The surface this nanobody covers is a mostly helical face of Ribonuclease P protein component 4, from a Candidatus Methanomethylophilaceae archaeon. Hydrophobic side chains lie there among charged and polar ones.

Target sequence: MSRRLPNATIHEIGADLIDKLLTMSEEAVRNGREDRARRYVEIAMAISGKTRVKMPKERKFCKNCHLPLMPGVTCTVRLSSHKVCMRCNVCGEVRRLPYIREQRT

Starting nanobody: DVQLVESGGGLVQPGGSLRLSCAASGDISSILFMGWYRQAPGKQRELVATIIGAFFTYYADSVKGRFTISRDNAKNTVYLQMNSLRPEDTAVYYCNAEKETGSGSIYDYWGQGTLVTVSS

Structure prediction before any mutation:
Amino acid sequence: MSRRLPNATIHEIGADLIDKLLTMSEEAVRNGREDRARRYVEIAMAISGKTRVKMPKERKFCKNCHLPLMPGVTCTVRLSSHKVCMRCNVCGEVRRLPYIREQRT
Amino acid sequence: DVQLVESGGGLVQPGGSLRLSCAASGDISSILFMGWYRQAPGKQRELVATIIGAFFTYYADSVKGRFTISRDNAKNTVYLQMNSLRPEDTAVYYCNAEKETGSGSIYDYWGQGTLVTVSS
């Protein structure tokens, strides 16, 4: 009488939902629905916390206002001193990400 | 097209309980979220609770610990159990579904609303 899925299955379901929510968030931005876009990121973060699935590294969002960071749409991107700087156009918060040349060896 | 039918609203005393139901029918295969919003007179519609997929729930802070959302997948029905009701919970409660289209766009579907009045 098992009602719960194994942890590995919950992890896979969580990963799929996070990816879908982040995609839906970007589409919400394109459709002028920034309120929806933020909510989808926030729900994705909550699922990440509950399932321990990490947020995808390539899908960036503003840590202050939770809007997805979409270069040329919601953020401005600049390279400076081996860092990628992404500035949210809505709230001004800056994410600085190290630029590391992967695969040197 | 998705059709949502709410039921279970009514008049209750403070501290009382109600259970709202929302039955979904039609083209329901791509519904990701189902949930409840409410709108009090003169206020904006606000999120109350949502259930995402089969496992994940999300609640507004104002209702945490008092309201419980659940889903019966066999009946395509979502429930909102409302306990310890307060006068500030008085509102029209709307069932909501968010559906992903084939193009990746998201559409909202809404029920007709069911009135909940919490009054001495």
């Amino acid at each position: 009488m098992s009602r719960r899925l194994p942890n590995a299955t919950i992890h896979e379901i969580g990963a799929d939902l996070i990816d879908k929510l982040l995609t839906m968030s970007e589409e919400a931005v394109r459709n002028g629905r920034e309120d929806r876009a933020r909510r989808y990121v926030e729900i994705a973060m909550a699922i990440s916390g509950k399932t321990r699935v990490k947020m995808p590294k390539e899908r960036k969002f503003c840590k202050n206002c939770h809007l997805p960071l979409m270069p040329g749409v919601t953020c401005t991107v600049r390279l400076s001193s081996h860092k990628v700087c992404m500035r949210c156009n809505v709230c001004g918060e800056v994410r600085r990400l190290p630029y590391i040349r992967e695969q040197r060896t | 097209d998705v059709q949502l039918v709410e039921s279970g609203g009514g008049l209750v005393q403070p501290g009382g309980s109600l259970r709202l139901s929302c039955a979904a029918s039609g083209d329901i295969s791509s519904i990701l979220f189902m949930g409840w919003y409410r709108q009090a007179p003169g206020k904006q519609r606000e999120l109350v609770a949502t259930i995402i997929g089969a496992f994940f729930t999300y609640y507004a802070d104002s209702v945490k610990g008092r309201f419980t959302i659940s889903r019966d997948n066999a009946k395509n029905t979502v429930y909102l159990q409302m306990n310890s009701l307060r006068p500030e919970d008085t509102a029209v409660y709307y069932c909501n579904a968010e559906k992903e289209t084939g193009s990746g766009s998201i559409y909202d579907y809404w029920g007709q609303g069911t009135l909940v009045t919490v009054s001495s």

Residues are numbered sequentially along each chain, rather than by an antibody scheme. Every structure and binding outcome here is an in silico prediction, based on a model's assessment of the interface rather than on measurement. Each round makes replacements in the working design, the best so far, and is compared with it. The starting nanobody has no reliably modelled position on the target.

## Round 1: E98D

E98D, in CDR3, underperforms in silico. Aspartate keeps the negative charge on a shorter side chain, but neither version docks convincingly, so contacts cannot explain the difference. Glu98 stays.

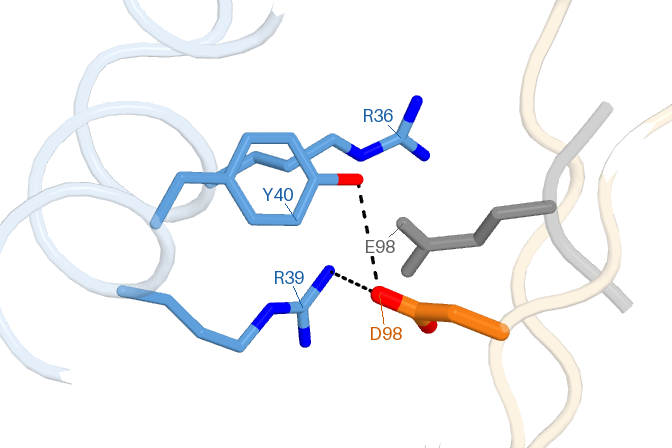
E98D near the target's Arg36, Arg39 and Tyr40, with the old side chain gray, the new one orange and target residues blue. Here and below, any dashes link polar atoms that lie close in one sampled model; a bond that most other predictions lack is treated as absent in the text.

## Round 2: F33I

With F33I in CDR1, the modelled interaction is essentially unchanged. A branched aliphatic group takes the place of an aromatic ring, and the nanobody's placement remains uncertain. The working design keeps Phe33.

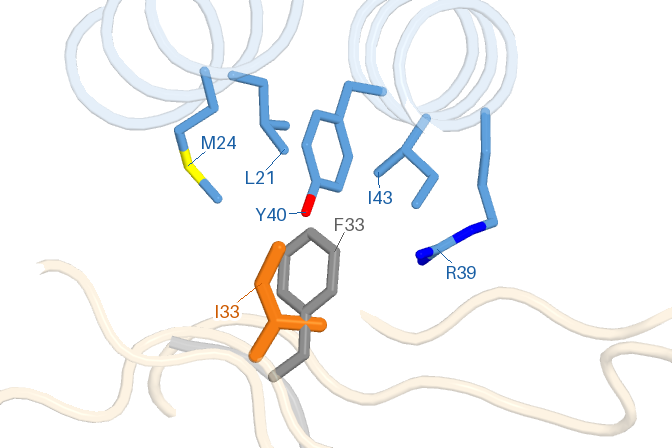
F33I beside the target's Leu21, Met24, Tyr40 and Ile43.

## Round 3: F56I and T57Y

The CDR2 pair F56I and T57Y weakens the modelled interaction. One position loses a ring and its neighbour gains one. There are no dependable contacts to separate their effects, and both are dropped.

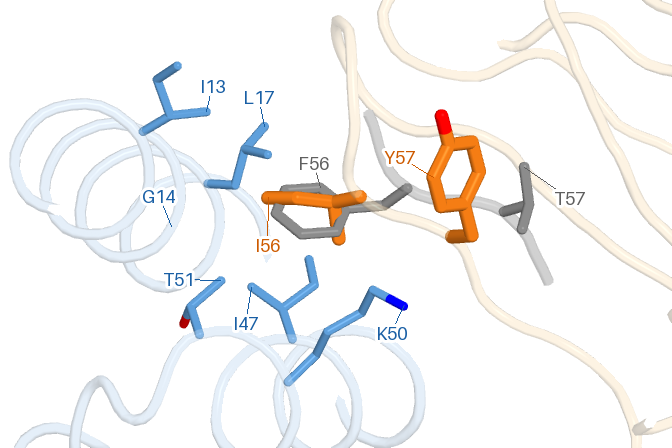
F56I and T57Y with the target's Leu17, Ile47, Lys50 and Thr51.

## Round 4: L32Y and E98Y

L32Y in CDR1, together with E98Y in CDR3, underperforms the starting sequence in silico. The replacements add bulky rings and remove a negative charge, but the complex is still too uncertain to suggest a cause. Neither is kept.

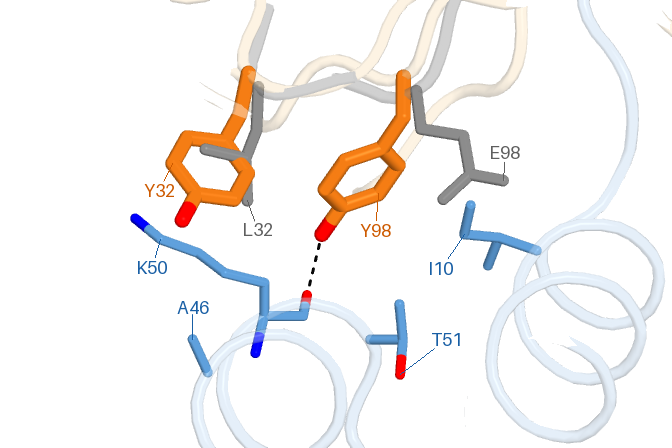
E98Y and L32Y, with the old binder laid onto the new pose, near the target's Ile10, Ala46, Lys50 and Thr51.

## Round 5: F33D

The modelled interaction gets weaker with F33D. Since isoleucine was tolerated at this CDR1 position, it may prefer a hydrophobic group to a charge, though no trustworthy structure supports that yet. Phe33 remains.

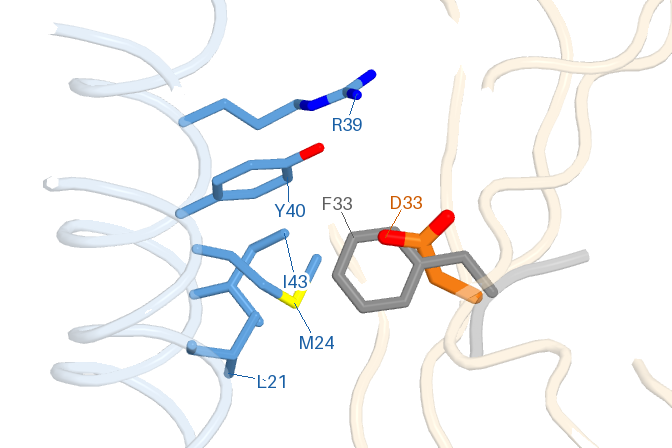
F33D alongside the target's Leu21, Met24, Tyr40 and Ile43.

## Round 6: A54G and D108E

A54G in CDR2 and D108E in CDR3 outperform the start by a wide margin in silico. The model now places the nanobody with confidence, and Glu108 forms salt bridges with the target's Arg33, in a loop, and Arg36, in a helix. Glutamate's extra methylene may help its charge reach them.

Gly54 makes no consistent contact, although glycine could let CDR2 bend differently. The credit cannot be divided, and both replacements enter the working design.

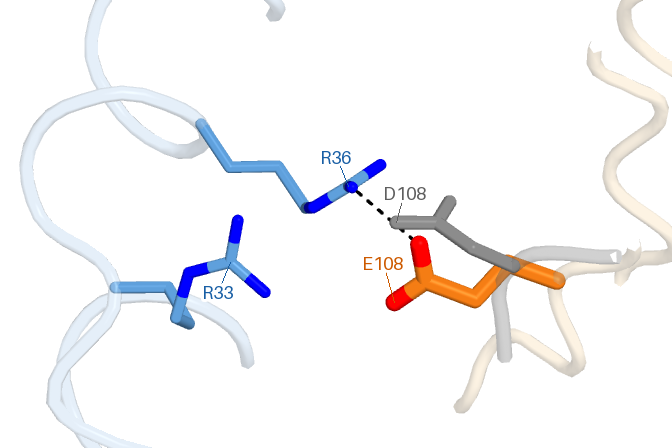
D108E with the target's Arg33 and Arg36.

## Round 7: L32I and I106F

Combining L32I in CDR1 with I106F in CDR3 makes the modelled interaction much weaker. The binder's Leu32 and Ile106 both rested against the target's Met24. Ile32 keeps that contact and adds the target's Lys20, while Phe106 lies against Arg36 instead. The ring may fit poorly beside the methionine, though either replacement could be responsible. Both are discarded.

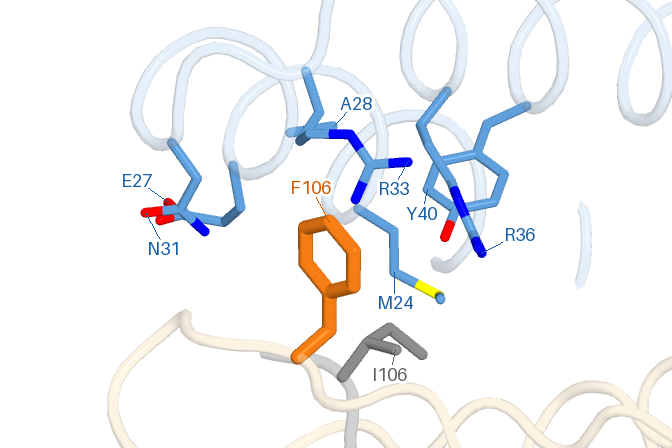
I106F among the target's Met24, Glu27, Ala28, Arg36 and Tyr40.

## Round 8: T50L and G104M

T50L in CDR2 plus G104M in CDR3 underperforms badly in silico. The binder's Thr50 only grazed the target's Ile43, as Gly104 did its Met24 and Glu27. With the larger side chains, the model no longer settles on a complex, perhaps because there is little room at one of these sites. The small residues stay.

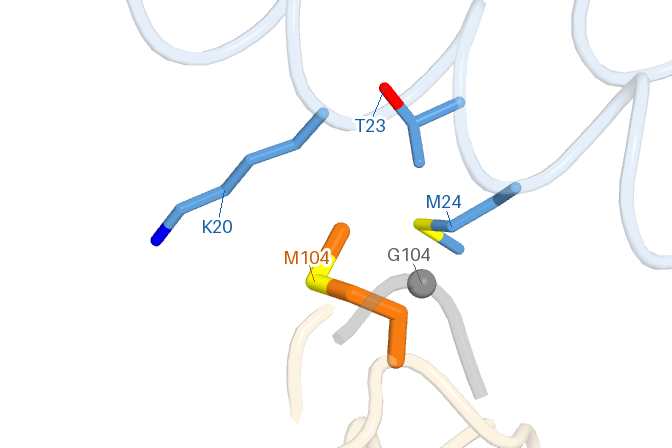
G104M near the target's Lys20, Thr23 and Met24.

## Round 9: F56L

F56L, in CDR2, sharply weakens the modelled interaction. Phe56 lay against the target's Ile13, Gly14, Leu17, Ile47 and Thr51, and with leucine the docking becomes unreliable. Glycine's lack of a side chain can leave a hollow on a helix, which a flat ring probably covers better than leucine does. Phe56 is retained.

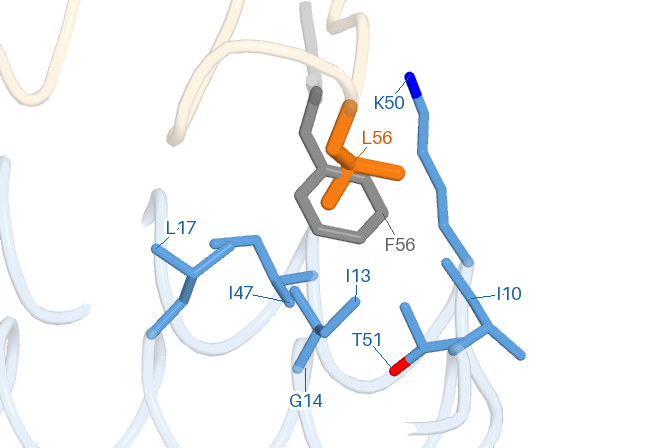
F56L with the target's Ile13, Gly14, Leu17, Ile47 and Thr51.

## Round 10: Y58G and S103P

Y58G in CDR2 and S103P in CDR3 together underperform heavily in silico. The binder's Tyr58 covered the target's Ile43 and Ala46, Ser103 had no regular partner, and the new complex is uncertain. Removing the ring plausibly sacrifices hydrophobic contact, but proline could also distort CDR3. Neither goes forward.

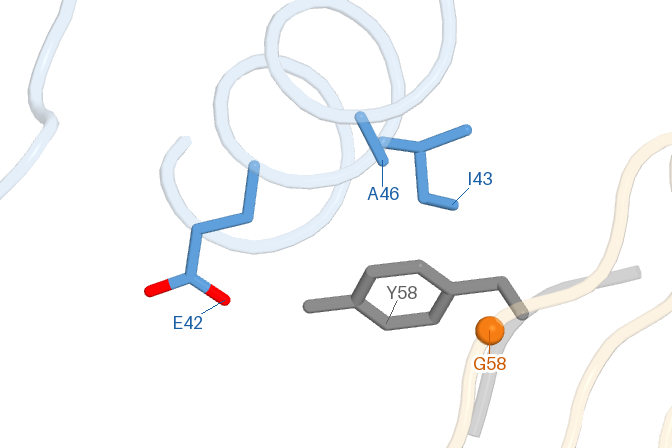
Y58G beside the target's Glu42, Ile43 and Ala46.

## Round 11: E100Y and E108Y

With E100Y and E108Y, both in CDR3, the modelled interaction gets weaker. Position 100 trades a salt bridge to the target's Lys20 for contact with its Met24. Position 108 loses its salt bridges to the target's Arg33 and Arg36, instead leaning on Arg36 and hydrogen bonding to Tyr40. The new contacts apparently fail to repay the lost charge pairing, and the pair is set aside.

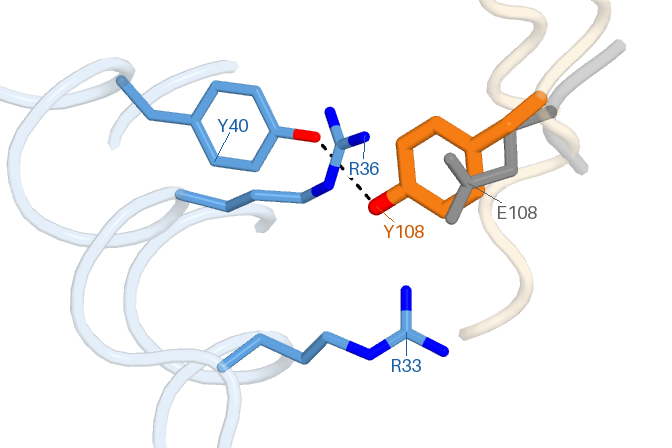
E108Y with the target's Arg33, Arg36 and Tyr40.

## Round 12: F33L

F33L outperforms the working design in silico. In CDR1, Phe33 pressed against the target's Leu21, Met24, Tyr40 and Ile43, whereas Leu33 only brushes Leu21, Met24 and Ile43. Lighter contact does not itself explain the gain. Leucine may suit this hydrophobic patch while letting its neighbours settle more comfortably. It joins the working design.

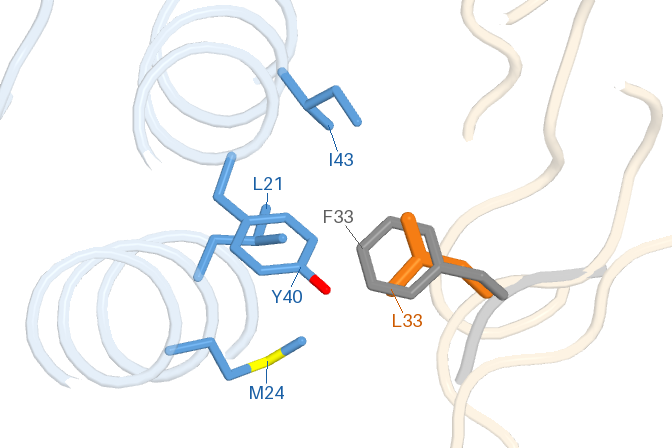
F33L among the target's Leu21, Met24, Tyr40 and Ile43.

## Round 13: F56Y and I106F

The modelled interaction becomes far weaker with F56Y in CDR2 and I106F in CDR3. Tyr56 hydrogen bonds to the backbone of the target's Ile10, keeps Leu17, Ile47 and Thr51, and gains Lys50, but leaves Gly14. Phe106 keeps the target's Met24 while exchanging Arg36 and Tyr40 for Glu27 and Ala28.

The binder's Leu33 also sits more firmly on the target's Leu21. These additions may reflect a shifted, poorer fit, and both replacements are rejected.

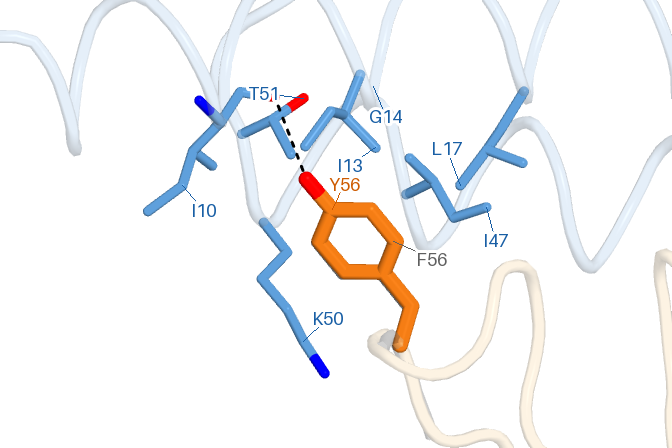
F56Y with the target's Ile10, Gly14, Leu17, Ile47, Lys50 and Thr51.

## Round 14: F56Y

F56Y on its own underperforms severely in silico. Phe56 sat against the target's Gly14, Leu17, Ile47 and Thr51, while the tyrosine version cannot be placed reliably. The added hydroxyl is therefore enough to cause a large predicted loss. Alongside the leucine result, this suggests a site that wants a flat ring without a polar tip. Phe56 stays.

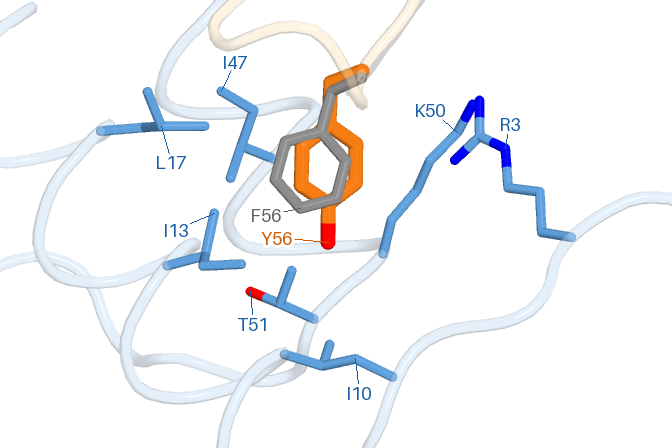
F56Y near the target's Ile10, Ile13, Leu17, Ile47 and Thr51.

## Round 15: F55I and E100Y

F55I in CDR2 with E100Y in CDR3 strengthens the modelled interaction. Phe55 had no lasting contact, but Ile55 meets the target's Ile13. Tyr100 gives up glutamate's salt bridge to the target's Lys20 and lies against both Lys20 and Met24, whose long side chains offer nonpolar surface to a ring. The binder's Leu33 also gains closer contact with the target's Leu21.

Both replacements are carried forward, though neither can claim the gain alone. Since E100Y can belong to an improved design, E108Y becomes the likelier cause of the loss in round 11.

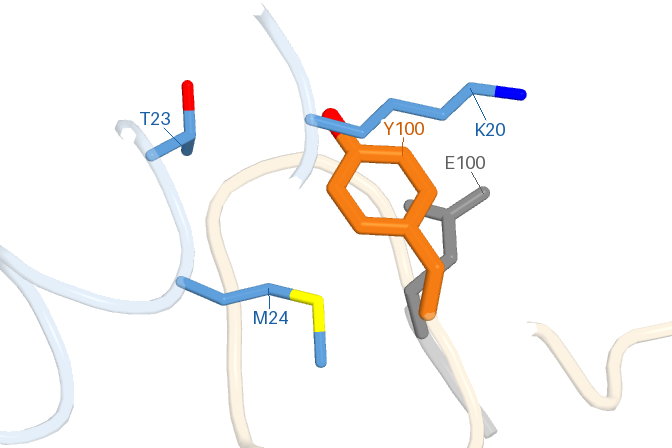
E100Y beside the target's Lys20, Thr23 and Met24.

## Round 16: Y58F and G104Y

Y58F in CDR2 and G104Y in CDR3 underperform in silico. Phe58 keeps tyrosine's contacts with the target's Ile43 and Ala46 and adds Glu42. Tyr104 rests on the target's Thr23, where glycine had skimmed Glu27. The contacts give no clear reason for the decline, although this is another unsuccessful pair that enlarges Gly104. The working design is unchanged.

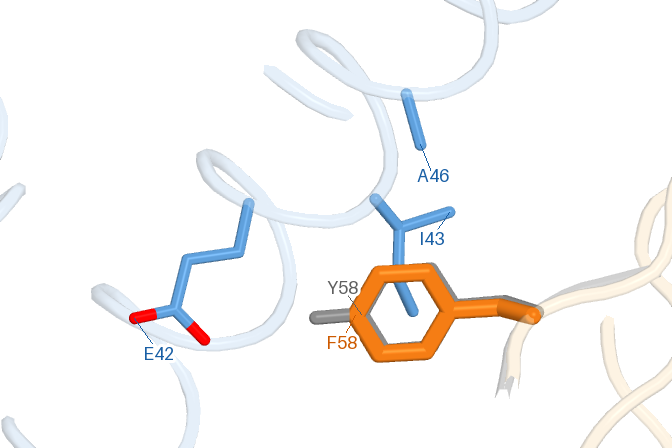
Y58F with the target's Glu42, Ile43 and Ala46.

## Round 17: L33D and G102A

L33D in CDR1, paired with G102A in CDR3, leaves the modelled interaction much weaker. Asp33 loses leucine's contacts with the target's Leu21 and Met24, and Ala102 loses glycine's faint touch on Thr23.

CDR2 is affected too. The binder's Ile52 leaves the target's Ile47, and its Thr57 loses a backbone hydrogen bond to the target's Lys50, which Phe56 now contacts. A charge facing a hydrophobic patch is the likely problem, consistent with round 5, but G102A may contribute. Both are dropped.

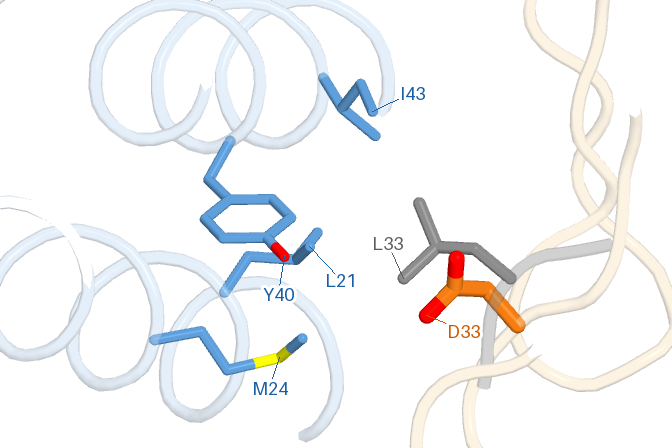
L33D near the target's Leu21, Met24, Tyr40 and Ile43.

## Round 18: L32V and L33I

The CDR1 replacements L32V and L33I underperform by a large margin in silico. Val32 keeps the target's Lys20 but loses Met24, and Ile33 contacts its Tyr40 in place of Leu21 and Met24. Both new side chains branch closer to the backbone than leucine, so they may be the wrong shape to reach the methionine. Both leucines remain.

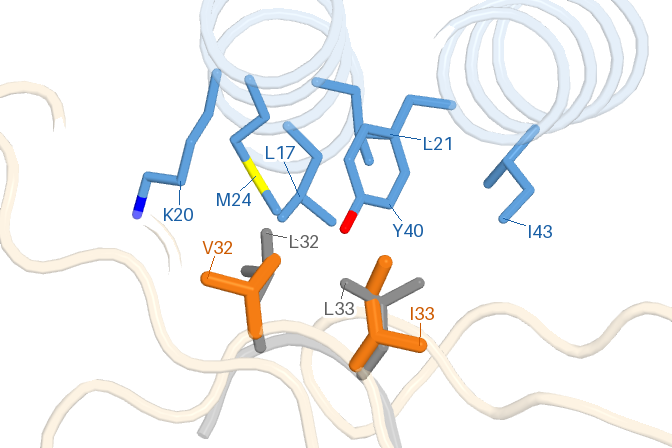
L33I and L32V with the target's Lys20, Leu21, Met24 and Tyr40.

## What the target wants

The best design overall comes from round 15 and carries F33L, A54G, F55I, E100Y and D108E. It has a confidently modelled interface and far outperforms the start in silico.

Final nanobody: DVQLVESGGGLVQPGGSLRLSCAASGDISSILLMGWYRQAPGKQRELVATIIGGIFTYYADSVKGRFTISRDNAKNTVYLQMNSLRPEDTAVYYCNAEKYTGSGSIYEYWGQGTLVTVSS

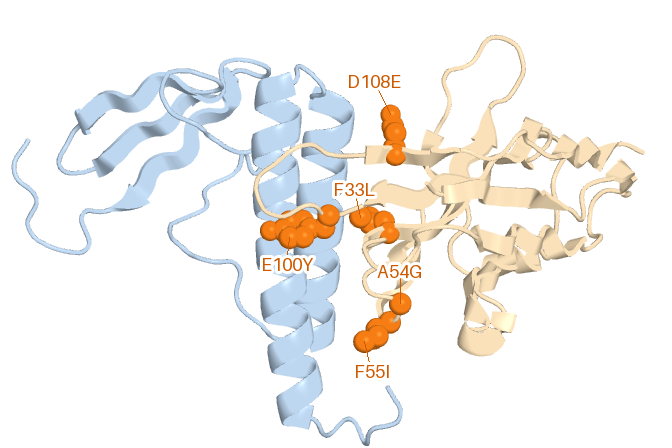
The final complex, with the target pale blue, the binder pale orange and side chains that differ from the start as orange spheres.

The predictions favor hydrophobic cover around the target's Met24, supplied by the binder's Leu32, Leu33, Tyr100 and Ile106. In CDR2, they favor phenylalanine at 56 against the target's Gly14, Leu17, Ile47 and Thr51. Around it, the binder's Ile52, Ile55 and Tyr58 extend the nonpolar contact, and the backbone of Thr57 hydrogen bonds to the target's Lys50.

Acidic side chains suit the target's arginines. The binder's Glu108 pairs with Arg33 and Arg36, and its Glu98 pairs with Arg36 and Arg39 while hydrogen bonding to the target's Tyr40. Framework residues Tyr37 and Leu47 also meet the target's Arg39.

The predictions argue most directly against leucine or tyrosine at binder position 56 and aspartate at 33 or 98. With less certainty, because the replacements came in pairs, they discourage isoleucine or valine at 32, glycine at 58, bulk at 104, phenylalanine at 106 and loss of the charge at 108.